Mutating an antibody Fv against an HTH arsR-type protein

The target is a bacterial HTH arsR-type domain-containing protein.

Target sequence: MEQIEKISEIYKVFSDPTRLKIIHLLLGRRHLCVNGITKHLDISQSAVSQHLRILRQADLVHANKHYNFVHYSINRERLAEFNELVTNVLGENFLKN

Starting Fv, numbered sequentially along each chain: VH: EVKLVESGGGLVQPGGSRKLSCAASGFTFSKYDMAWVRQAPGKGPEWVAFIEKEILEEYYADTVTGRFTISRENAKNTLYLEMSSLRSEDTAMYYCARIYYSYEDGSRMDYWGQGTSVTVSS VL: DVVMTQTPLSLPVSLGDQASISCRSSQSIDKSNEFTDLHWYLQKPGQSPKLLIYKVSNRFSGVPDRFSGSGSGTDFTLKISRVEAEDLGVYFCSQRMFWDTTFGGGTKLEIK

In silico complex, binder last:
């Protein structure tokens, strides 16, 4: 039951196409700043920032300050944890198919 | 095979300018971040500049900020470094380097060119 | 700014010896992006650096298994189990956390 609630919370975050696009961009890069993400998505910087806040609150991304820039990267431990939860609750073949 | 060939070095006076080129072949240039790295005689390498593969964001070492400009022409498989206000401490061998990234293996400079020498002296 | 400090600066060896080179970072590099992008390069005289070991312990393509890397936090080590003549040159460690890369000052592996 607790694992089902954890999976449901992450699925809610993934249900937004913009947040999935942000995750897709970050999977192909070590990190990006908000300006870089905005250039890829053609939406407002404030909209990108709001989605990044949601992703960070879900612990799916890290925000790191380097000089005058905030850079975002995938939380790889969180994705591995999510994959393990899905395997335990929904079965080994769910992600493979 | 991955190949990176730098050119455009030479002797230049302090305060002068120079433009370096790096010709890339053997890989899909537009899919890789690129960097310039320099090495003064007897010293370890020093990263100079970085340019992102698609959005072309540029980042510079503090020692060169405001004086150097990195750029790339993906259609020509060429990386550039424009240097201005050159100082004696810019004297070095200049290398271009390809930056590999994958989700599994992280980030590294996996291939370097042979270098082009820049000497700043009066 | 992360400073990479290598020891020793010079490492004289006989062929067939085991060699060990140390790299220390001024701050922990383990937790950035959940990778430790700590790499080792060999630069032979008149050549550019060539990648040997990436991500602490992974050998790059074509690198013999006598090379191994280890470490965590701020302390990293490159070991050569049996030094051969082709291994001579200057070894550099490097780290990259963002767009910037910093290198150690080098360790010269040479015949005594």
């Amino acid at each position: 039951m607790e694992q089902i609630e954890k999976i449901s919370e992450i699925y809610k975050v993934f249900s937004d196409p913009t947040r999935l696009k942000i995750i897709h961009l970050l999977l192909g890069r070590r990190h990006l700043c908000v300006n870089g993400i905005t250039k890829h998505l053609d939406i407002s910087q404030s909209a990108v920032s709001q989605h990044l806040r949601i992703l960070r609150q879900a612990d799916l991304v890290h925000a790191n300050k380097h000089y005058n820039f905030v850079h975002y990267s995938i939380n790889r431990e969180r994705l591995a944890e999510f994959n393990e939860l899905v395997t335990n609750v929904l079965g080994e073949n769910f992600l493979k198919n | 095979e991955v190949k990176l060939v730098e050119s455009g070095g030479g002797l230049v006076q302090p305060g002068g300018s120079r433009k370096l080129s790096c010709a890339a072949s053997g890989f899909t240039f537009s899919k890789y971040d690129m960097a310039w790295v320099r090495q003064a005689p007897g010293k370890g390498p020093e990263w100079v500049a970085f340019i992102e593969k698609e959005i072309l964001e540029e980042y510079y070492a503090d020692t060169v900020t405001g004086r150097f400009t990195i750029s790339r022409e993906n259609a020509k498989n060429t990386l550039y470094l424009e240097m201005s206000s050159l100082r004696s401490e810019d004297t070095a061998m200049y290398y271009c380097a390809r930056i590999y990234y994958s989700y599994e293996d992280g980030s590294r400079m996996d291939y370097w060119g042979q270098g082009t020498s820049v000497t700043v002296s009066s | 700014d992360v400073v990479m400090t290598q020891t020793p600066l010079s490492l004289p060896v006989s062929l067939g010896d085991q060699a060990s080179i140390s790299c220390r970072s001024s701050q922990s590099i383990d937790k950035s992006n959940e990778f430790t992008d700590l790499h080792w390069y060999l630069q032979k005289p008149g050549q550019s650096p060539k990648l040997l070991i990436y991500k602490v312990s992974n050998r790059f393509s074509g690198v013999p298994d006598r090379f191994s890397g280890s470490g965590s936090g701020t302390d990293f080590t490159l070991k050569i189990s049996r030094v051969e003549a082709e291994d001579l040159g200057v070894y550099f460690c490097s780290q990259r956390m963002f767009w910037d890369t910093t290198f150690g000052g080098g360790t010269k592996l040479e015949i005594k």

However plausible they seem, all structures and binding effects here are computed, not measured.

1. Q: Does VH Y101F strengthen binding to the target? A: No, predicted binding gets weaker. VH Tyr101, in CDR-H3, rests against target Gly28, Arg29 and Arg30 and hydrogen-bonds to the Arg29 backbone. Phenylalanine keeps the ring but lacks the hydroxyl, which may help seat it on this polar loop. The candidate cannot be placed reliably, and the starting Fv remains the working design.

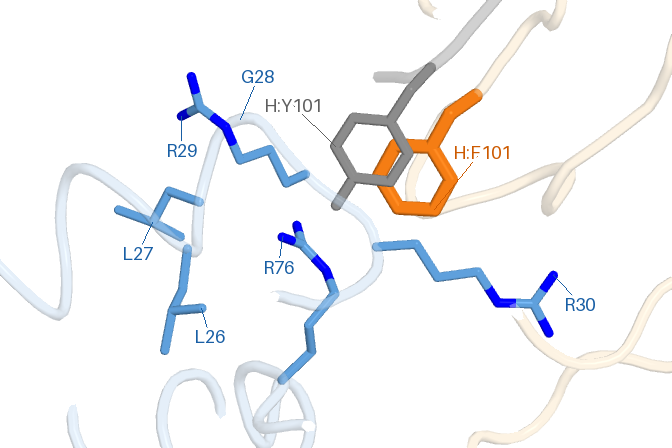
VH Y101F beside target Gly28, Arg29 and Arg30, with the old side chain gray, the new one orange and the target's residues blue. Throughout, dashed lines are the polar contacts of just the one model drawn; the text follows the consensus of the predictions, so the two can differ.

2. Q: Does VH Y59F + VH Y101F + VL F98Y do anything to binding at all? A: Yes, it is predicted to weaken it. VH Tyr59 only grazes target Cys33 and His71, while VL Phe98 lies against target His31, Asn64 and His66. Two rings lose a hydroxyl and one gains it, leaving the binding position uncertain. VH Y101F is unfavorable alone, so the other mutations cannot be judged here. None is kept.

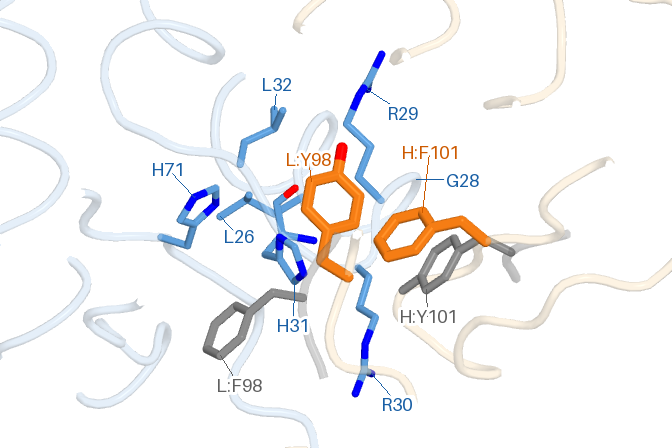
VL F98Y and VH Y101F overlaid on the earlier pose, near target Arg29, Arg30, His31 and His71.

3. Q: Is the VL E34G version a better binder than the working design? A: No, it is predicted to be poorer. VL Glu34, in CDR-L1, touches target Glu77 despite their shared negative charge. Glycine removes that repulsion, but also removes the packing and may loosen the loop. No dependable pose emerges, and the glutamate stays.

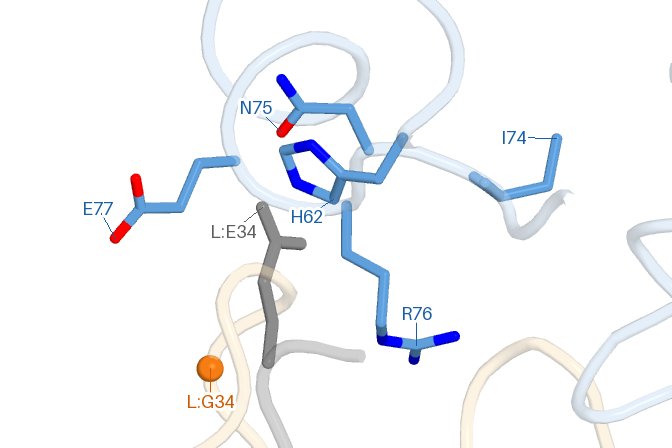
VL E34G overlaid on the earlier pose, near target Asn75, Arg76 and Glu77.

4. Q: Is VL E34F better, worse or the same for binding? A: Worse, as modelled. Phenylalanine removes the charge beside target Glu77 while offering plenty of surface, yet this candidate's placement is also unclear. Lost bulk therefore seems an incomplete explanation for the glycine result. The contacts do not reveal why glutamate does better, but it is retained.

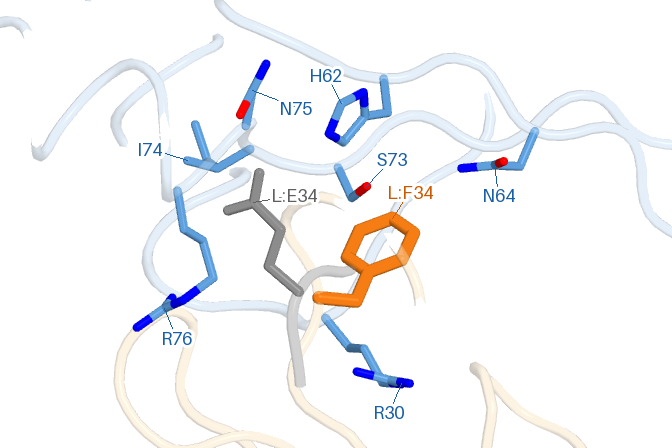
VL E34F overlaid on the earlier pose, near target Ile74, Asn75 and Arg76.

5. Q: Does VL E34Y + VL D37W damage the interface? A: Yes, predicted binding suffers. Besides replacing VL Glu34, this removes the salt bridge from VL Asp37 to target Arg30, which tryptophan cannot form. Either bulky ring could be responsible, and there is no trustworthy pose to inspect. Both are set aside.

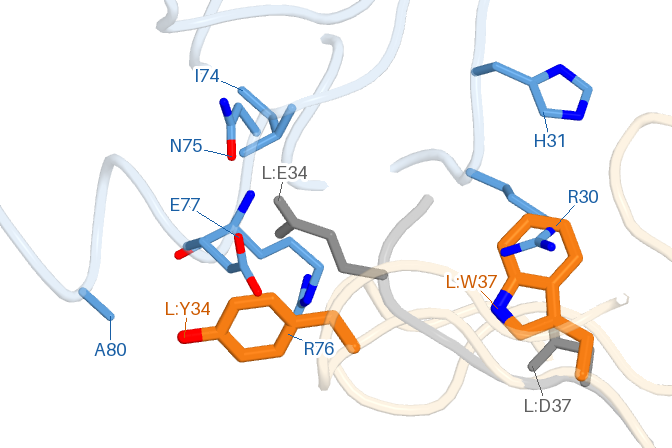
VL E34Y and VL D37W overlaid on the earlier pose, near target Arg30, Arg76 and Glu77.

6. Q: Does VH Y59V + VL F35L + VL D100V strengthen binding? A: No, binding is expected to weaken. VL Phe35 leans on target Arg76, VL Asp100 hydrogen-bonds to target His66, and VH Tyr59 makes only light contact. The aliphatic replacements give up two rings and a hydrogen-bonding side chain. The complex is poorly defined and no single loss can be blamed. The working design stands.

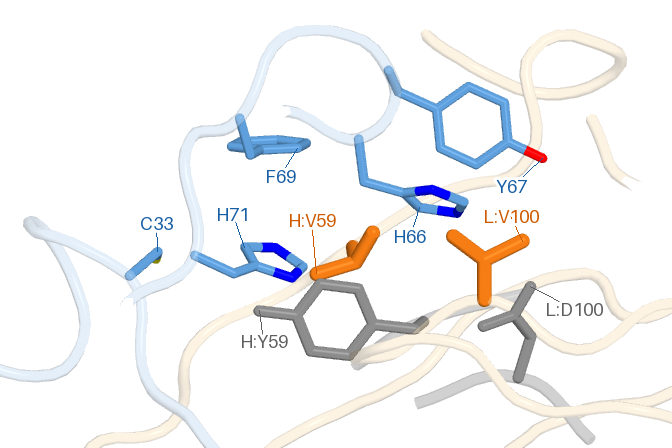
VL D100V and VH Y59V near target Cys33, His66, Phe69 and His71.

7. Q: Does VH S107E + VL I29V + VL M97Q affect binding? A: Yes, it is predicted to strengthen it. VH Ser107 scarcely reaches target Arg30, whereas the longer, negative glutamate lies against it and forms a salt bridge. VL position 29 has no lasting target contact before or after. VL position 97 trades a backbone hydrogen bond to target Arg30 for a glancing touch on His66.

Elsewhere, VH Tyr59 gains packing on target Phe69, and VL Phe35 on Arg30. VH Tyr101 loses its contact with target Gly28 and its bond to Arg29, and VH Tyr103 leaves target Leu27. The salt bridge is a plausible source of the gain, though it is not tested alone. All three mutations enter the working design.

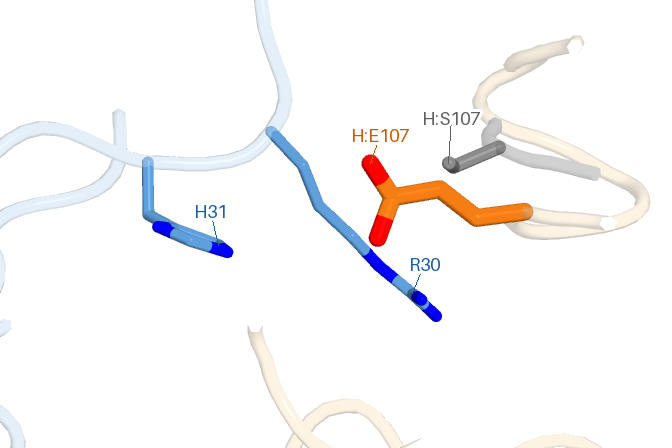
VH S107E beside target Arg30 and His31.

8. Q: Is the VH E57P + VH Y59L version a better binder than the working design? A: No, it is predicted to be much poorer. In CDR-H2, VH Glu57 now meets target Leu32 and Gly36 and hydrogen-bonds to the Cys33 backbone. VH Tyr59 packs against target Phe69 and His71, also bonding to the latter. Proline constrains the backbone, and leucine lacks both ring and hydroxyl. Either could explain why no clear pose forms, and neither is kept.

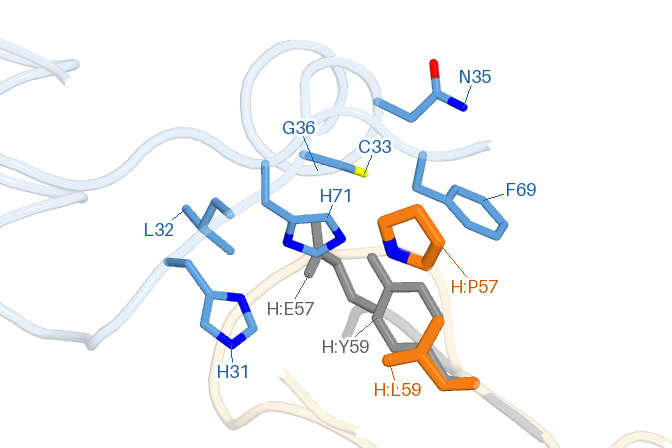
VH E57P and VH Y59L overlaid on the earlier pose, near target Leu32, Cys33, Phe69 and His71.

9. Q: Is VL F35I + VL Q97W + VL D100S better, worse or the same? A: Far worse, by prediction. VL Phe35 covers target Arg30, His31 and Ser73, and VL Asp100 hydrogen-bonds to target His66 and Tyr67. Isoleucine and serine may be too short to reproduce these contacts, while tryptophan adds bulk where VL Gln97 just brushes target His66. With the pose unresolved, these effects cannot be separated. The candidate is dropped.

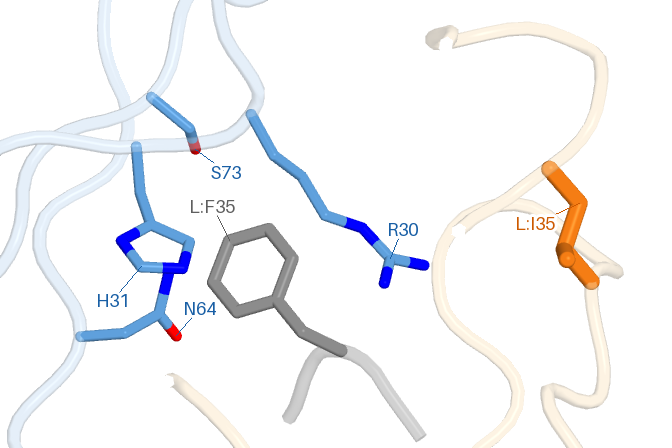
VL F35I overlaid on the earlier pose, near target Arg30, His31, Asn64 and Ser73.

10. Q: Does VL W99Y damage the interface? A: Yes, modelled binding suffers. VL Trp99, in CDR-L3, spreads across target His66, Phe69 and His71 on the target's strands. Tyrosine's smaller ring may cover this patch less well in the present arrangement, although the candidate's own contacts are uncertain. The working design is unchanged.

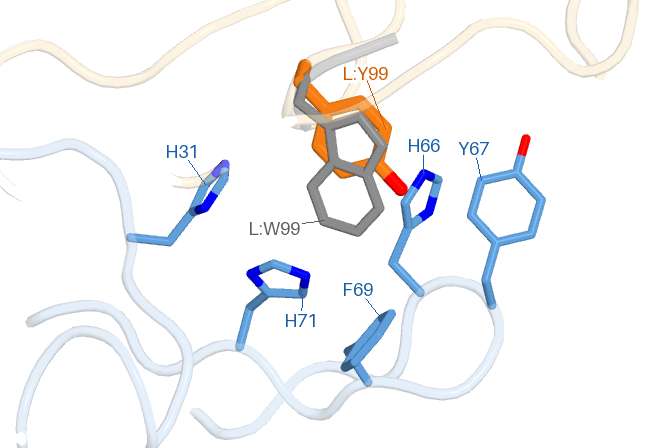
VL W99Y beside target His66, Phe69 and His71.

11. Q: Does VL F98Y strengthen binding? A: No, predicted binding gets weaker. VL Phe98 sits among target His31, Asn64, His66 and His71. These neighbors are polar, but an added hydroxyl needs room and a well-placed partner, and may find neither. The model settles on no convincing pose, so phenylalanine stays.

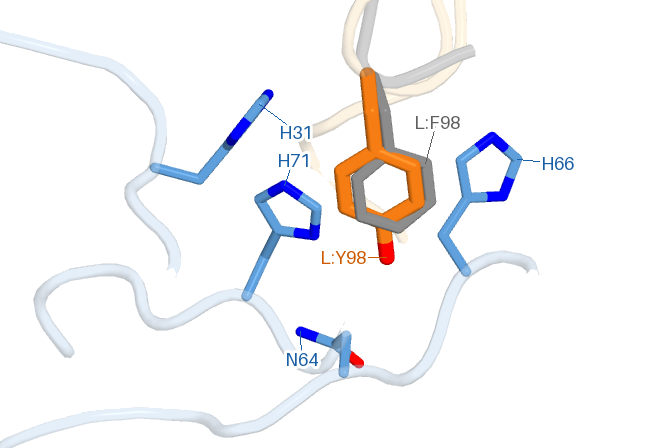
VL F98Y among target His31, Asn64, His66 and His71.

12. Q: Does VH I55L do anything to binding? A: Yes, it is predicted to strengthen it greatly. VH Ile55 packs against target Leu32, Gly36 and His40. Leucine instead hydrogen-bonds through its backbone to target Lys39, while neighboring VH Leu56 gains packing on target Leu32, Gly36 and Lys39. Removing isoleucine's branch next to the backbone probably lets CDR-H2 resettle against the target helix. The mutation joins the working design.

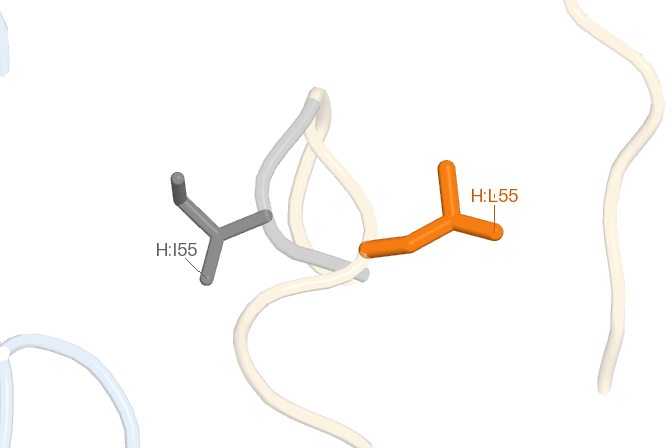
VH I55L with the old binder overlaid on the new pose, and no target residue near enough to draw.

13. Q: Is the VH Y101S version a better binder than the working design? A: No, it is expected to be much poorer. VH Tyr101 still lies against target Arg29 and Arg30, where a flat ring suits the long arginine side chains. Serine offers a hydroxyl without the ring and yields no reliable placement. Together with the phenylalanine result, this suggests that neither part of tyrosine suffices alone. Tyrosine is retained.

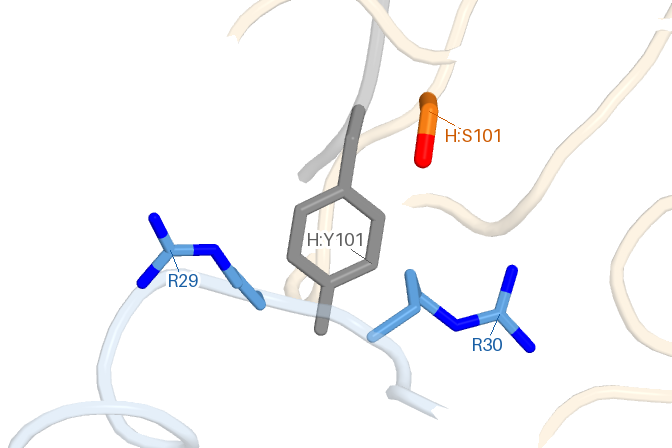
VH Y101S beside target Arg29 and Arg30.

14. Q: Is VH K53N + VL F35H better, worse or the same? A: Much worse, as computed. VH Lys53 hydrogen-bonds to the target Gly28 backbone despite sitting near positive Arg29. VL Phe35 contacts target Arg30, His31, Asn64 and Ser73. Asparagine removes the repulsion but shortens the reach, and histidine is a smaller, more polar ring. The pose becomes doubtful, either change could be the cause, and both are discarded.

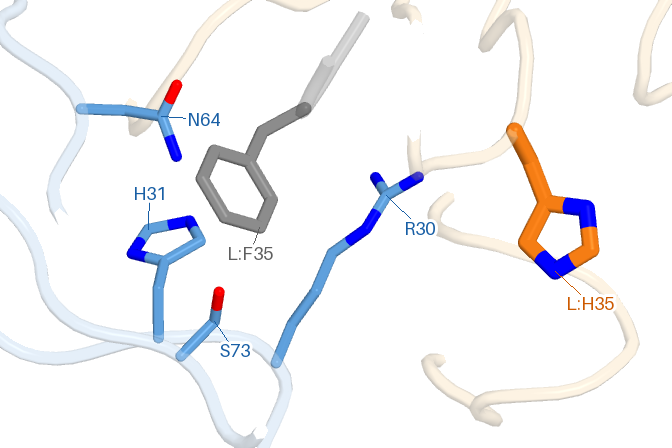
VL F35H overlaid on the earlier pose, near target Arg30, His31, Asn64 and Ser73.

15. Q: Does VH L56M + VL N33M damage the interface? A: Yes, predicted binding suffers badly. VH Leu56 nestles against target Leu32, Gly36, Lys39 and His40, whereas the flexible methionine merely skims Lys39. VH Glu57 also loses packing on target Cys33. VL position 33 makes no consistent contact in either form, so the lost leucine packing is the likelier cause, though it is not isolated. Neither mutation carries forward.

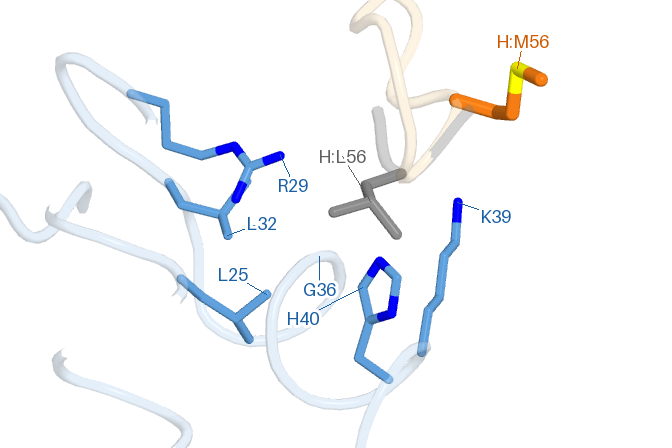
VH L56M near target Leu32, Gly36, Lys39 and His40.

16. Q: Does VH L55G + VL W99Y strengthen binding? A: Yes, predicted binding gets stronger. VH Gly55 preserves the backbone hydrogen bond to target Lys39, which needs no side chain. Nearby, VH Lys53 gains packing on target Arg29, and VH Glu54 gains a hydrogen bond to target His40. VL Tyr99 keeps tryptophan's contacts with target His66 and His71 but not Tyr67 or Phe69. VL Phe35 leaves target His31, VH Glu57 leaves Cys33, and VL Lys55 no longer sits near like-charged Arg30.

Glycine may let CDR-H2 fit more closely. However, VL W99Y was unfavorable alone in an earlier working design and VH L55G is untested alone, so the credit belongs to the pair. Both are kept.

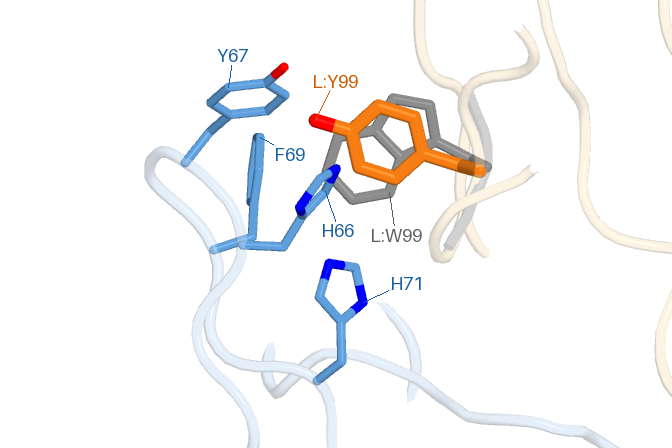
VL W99Y near target His66, Tyr67, Phe69 and His71.

This candidate is the best overall. Relative to the start it carries VH I55G + VH S107E + VL I29V + VL M97Q + VL W99Y, and it is predicted to bind far better, with a confidently modelled interface.

Final sequence: VH: EVKLVESGGGLVQPGGSRKLSCAASGFTFSKYDMAWVRQAPGKGPEWVAFIEKEGLEEYYADTVTGRFTISRENAKNTLYLEMSSLRSEDTAMYYCARIYYSYEDGERMDYWGQGTSVTVSS VL: DVVMTQTPLSLPVSLGDQASISCRSSQSVDKSNEFTDLHWYLQKPGQSPKLLIYKVSNRFSGVPDRFSGSGSGTDFTLKISRVEAEDLGVYFCSQRQFYDTTFGGGTKLEIK

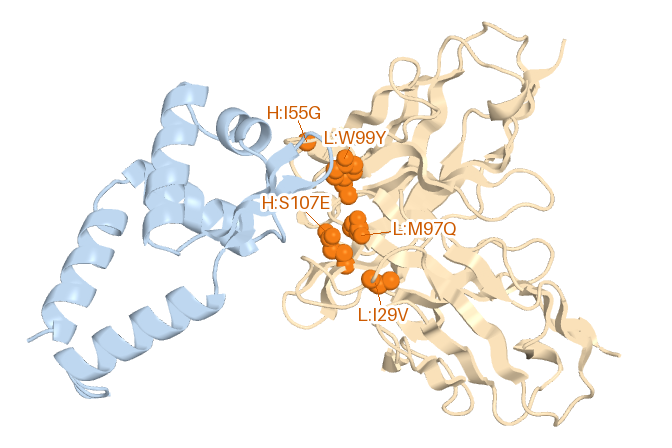
The whole final complex, with the target pale blue, the binder pale orange and side chains that differ from the start as orange spheres.

What does this target want from a binder? At target Arg29 and Arg30, the predictions favor acidic partners and a tyrosine. VH Glu52 and Glu54 pair with Arg29, VH Glu107 and VL Asp37 pair with Arg30, and VH Tyr101 lies against both.

Along the target helix bearing Gly36, Lys39 and His40, they favor leucine at VH 56, preceded by a residue such as glycine or leucine whose backbone can bond to Lys39. VH Glu58 adds a salt bridge to that lysine, while VH Glu57 and Lys53 bond to the target backbone at Cys33 and Gly28.

Around target His31, His66, Phe69 and His71, they favor rings: phenylalanine at VL 98, tyrosine at VH 59, and tryptophan or tyrosine at VL 99, depending on the other mutations present. VL Asp100 supplies a hydrogen bond to His66.

The predictions argue against replacing VH Tyr101, adding a hydroxyl to VL Phe98, or swapping VL Glu34 for glycine or an aromatic residue merely to relieve repulsion. Replacements of VH Lys53, Leu56, Glu57 and Tyr59 and of VL Phe35, Asp37 and Asp100 also fare poorly, but only combinations were tried, so those warnings are less certain.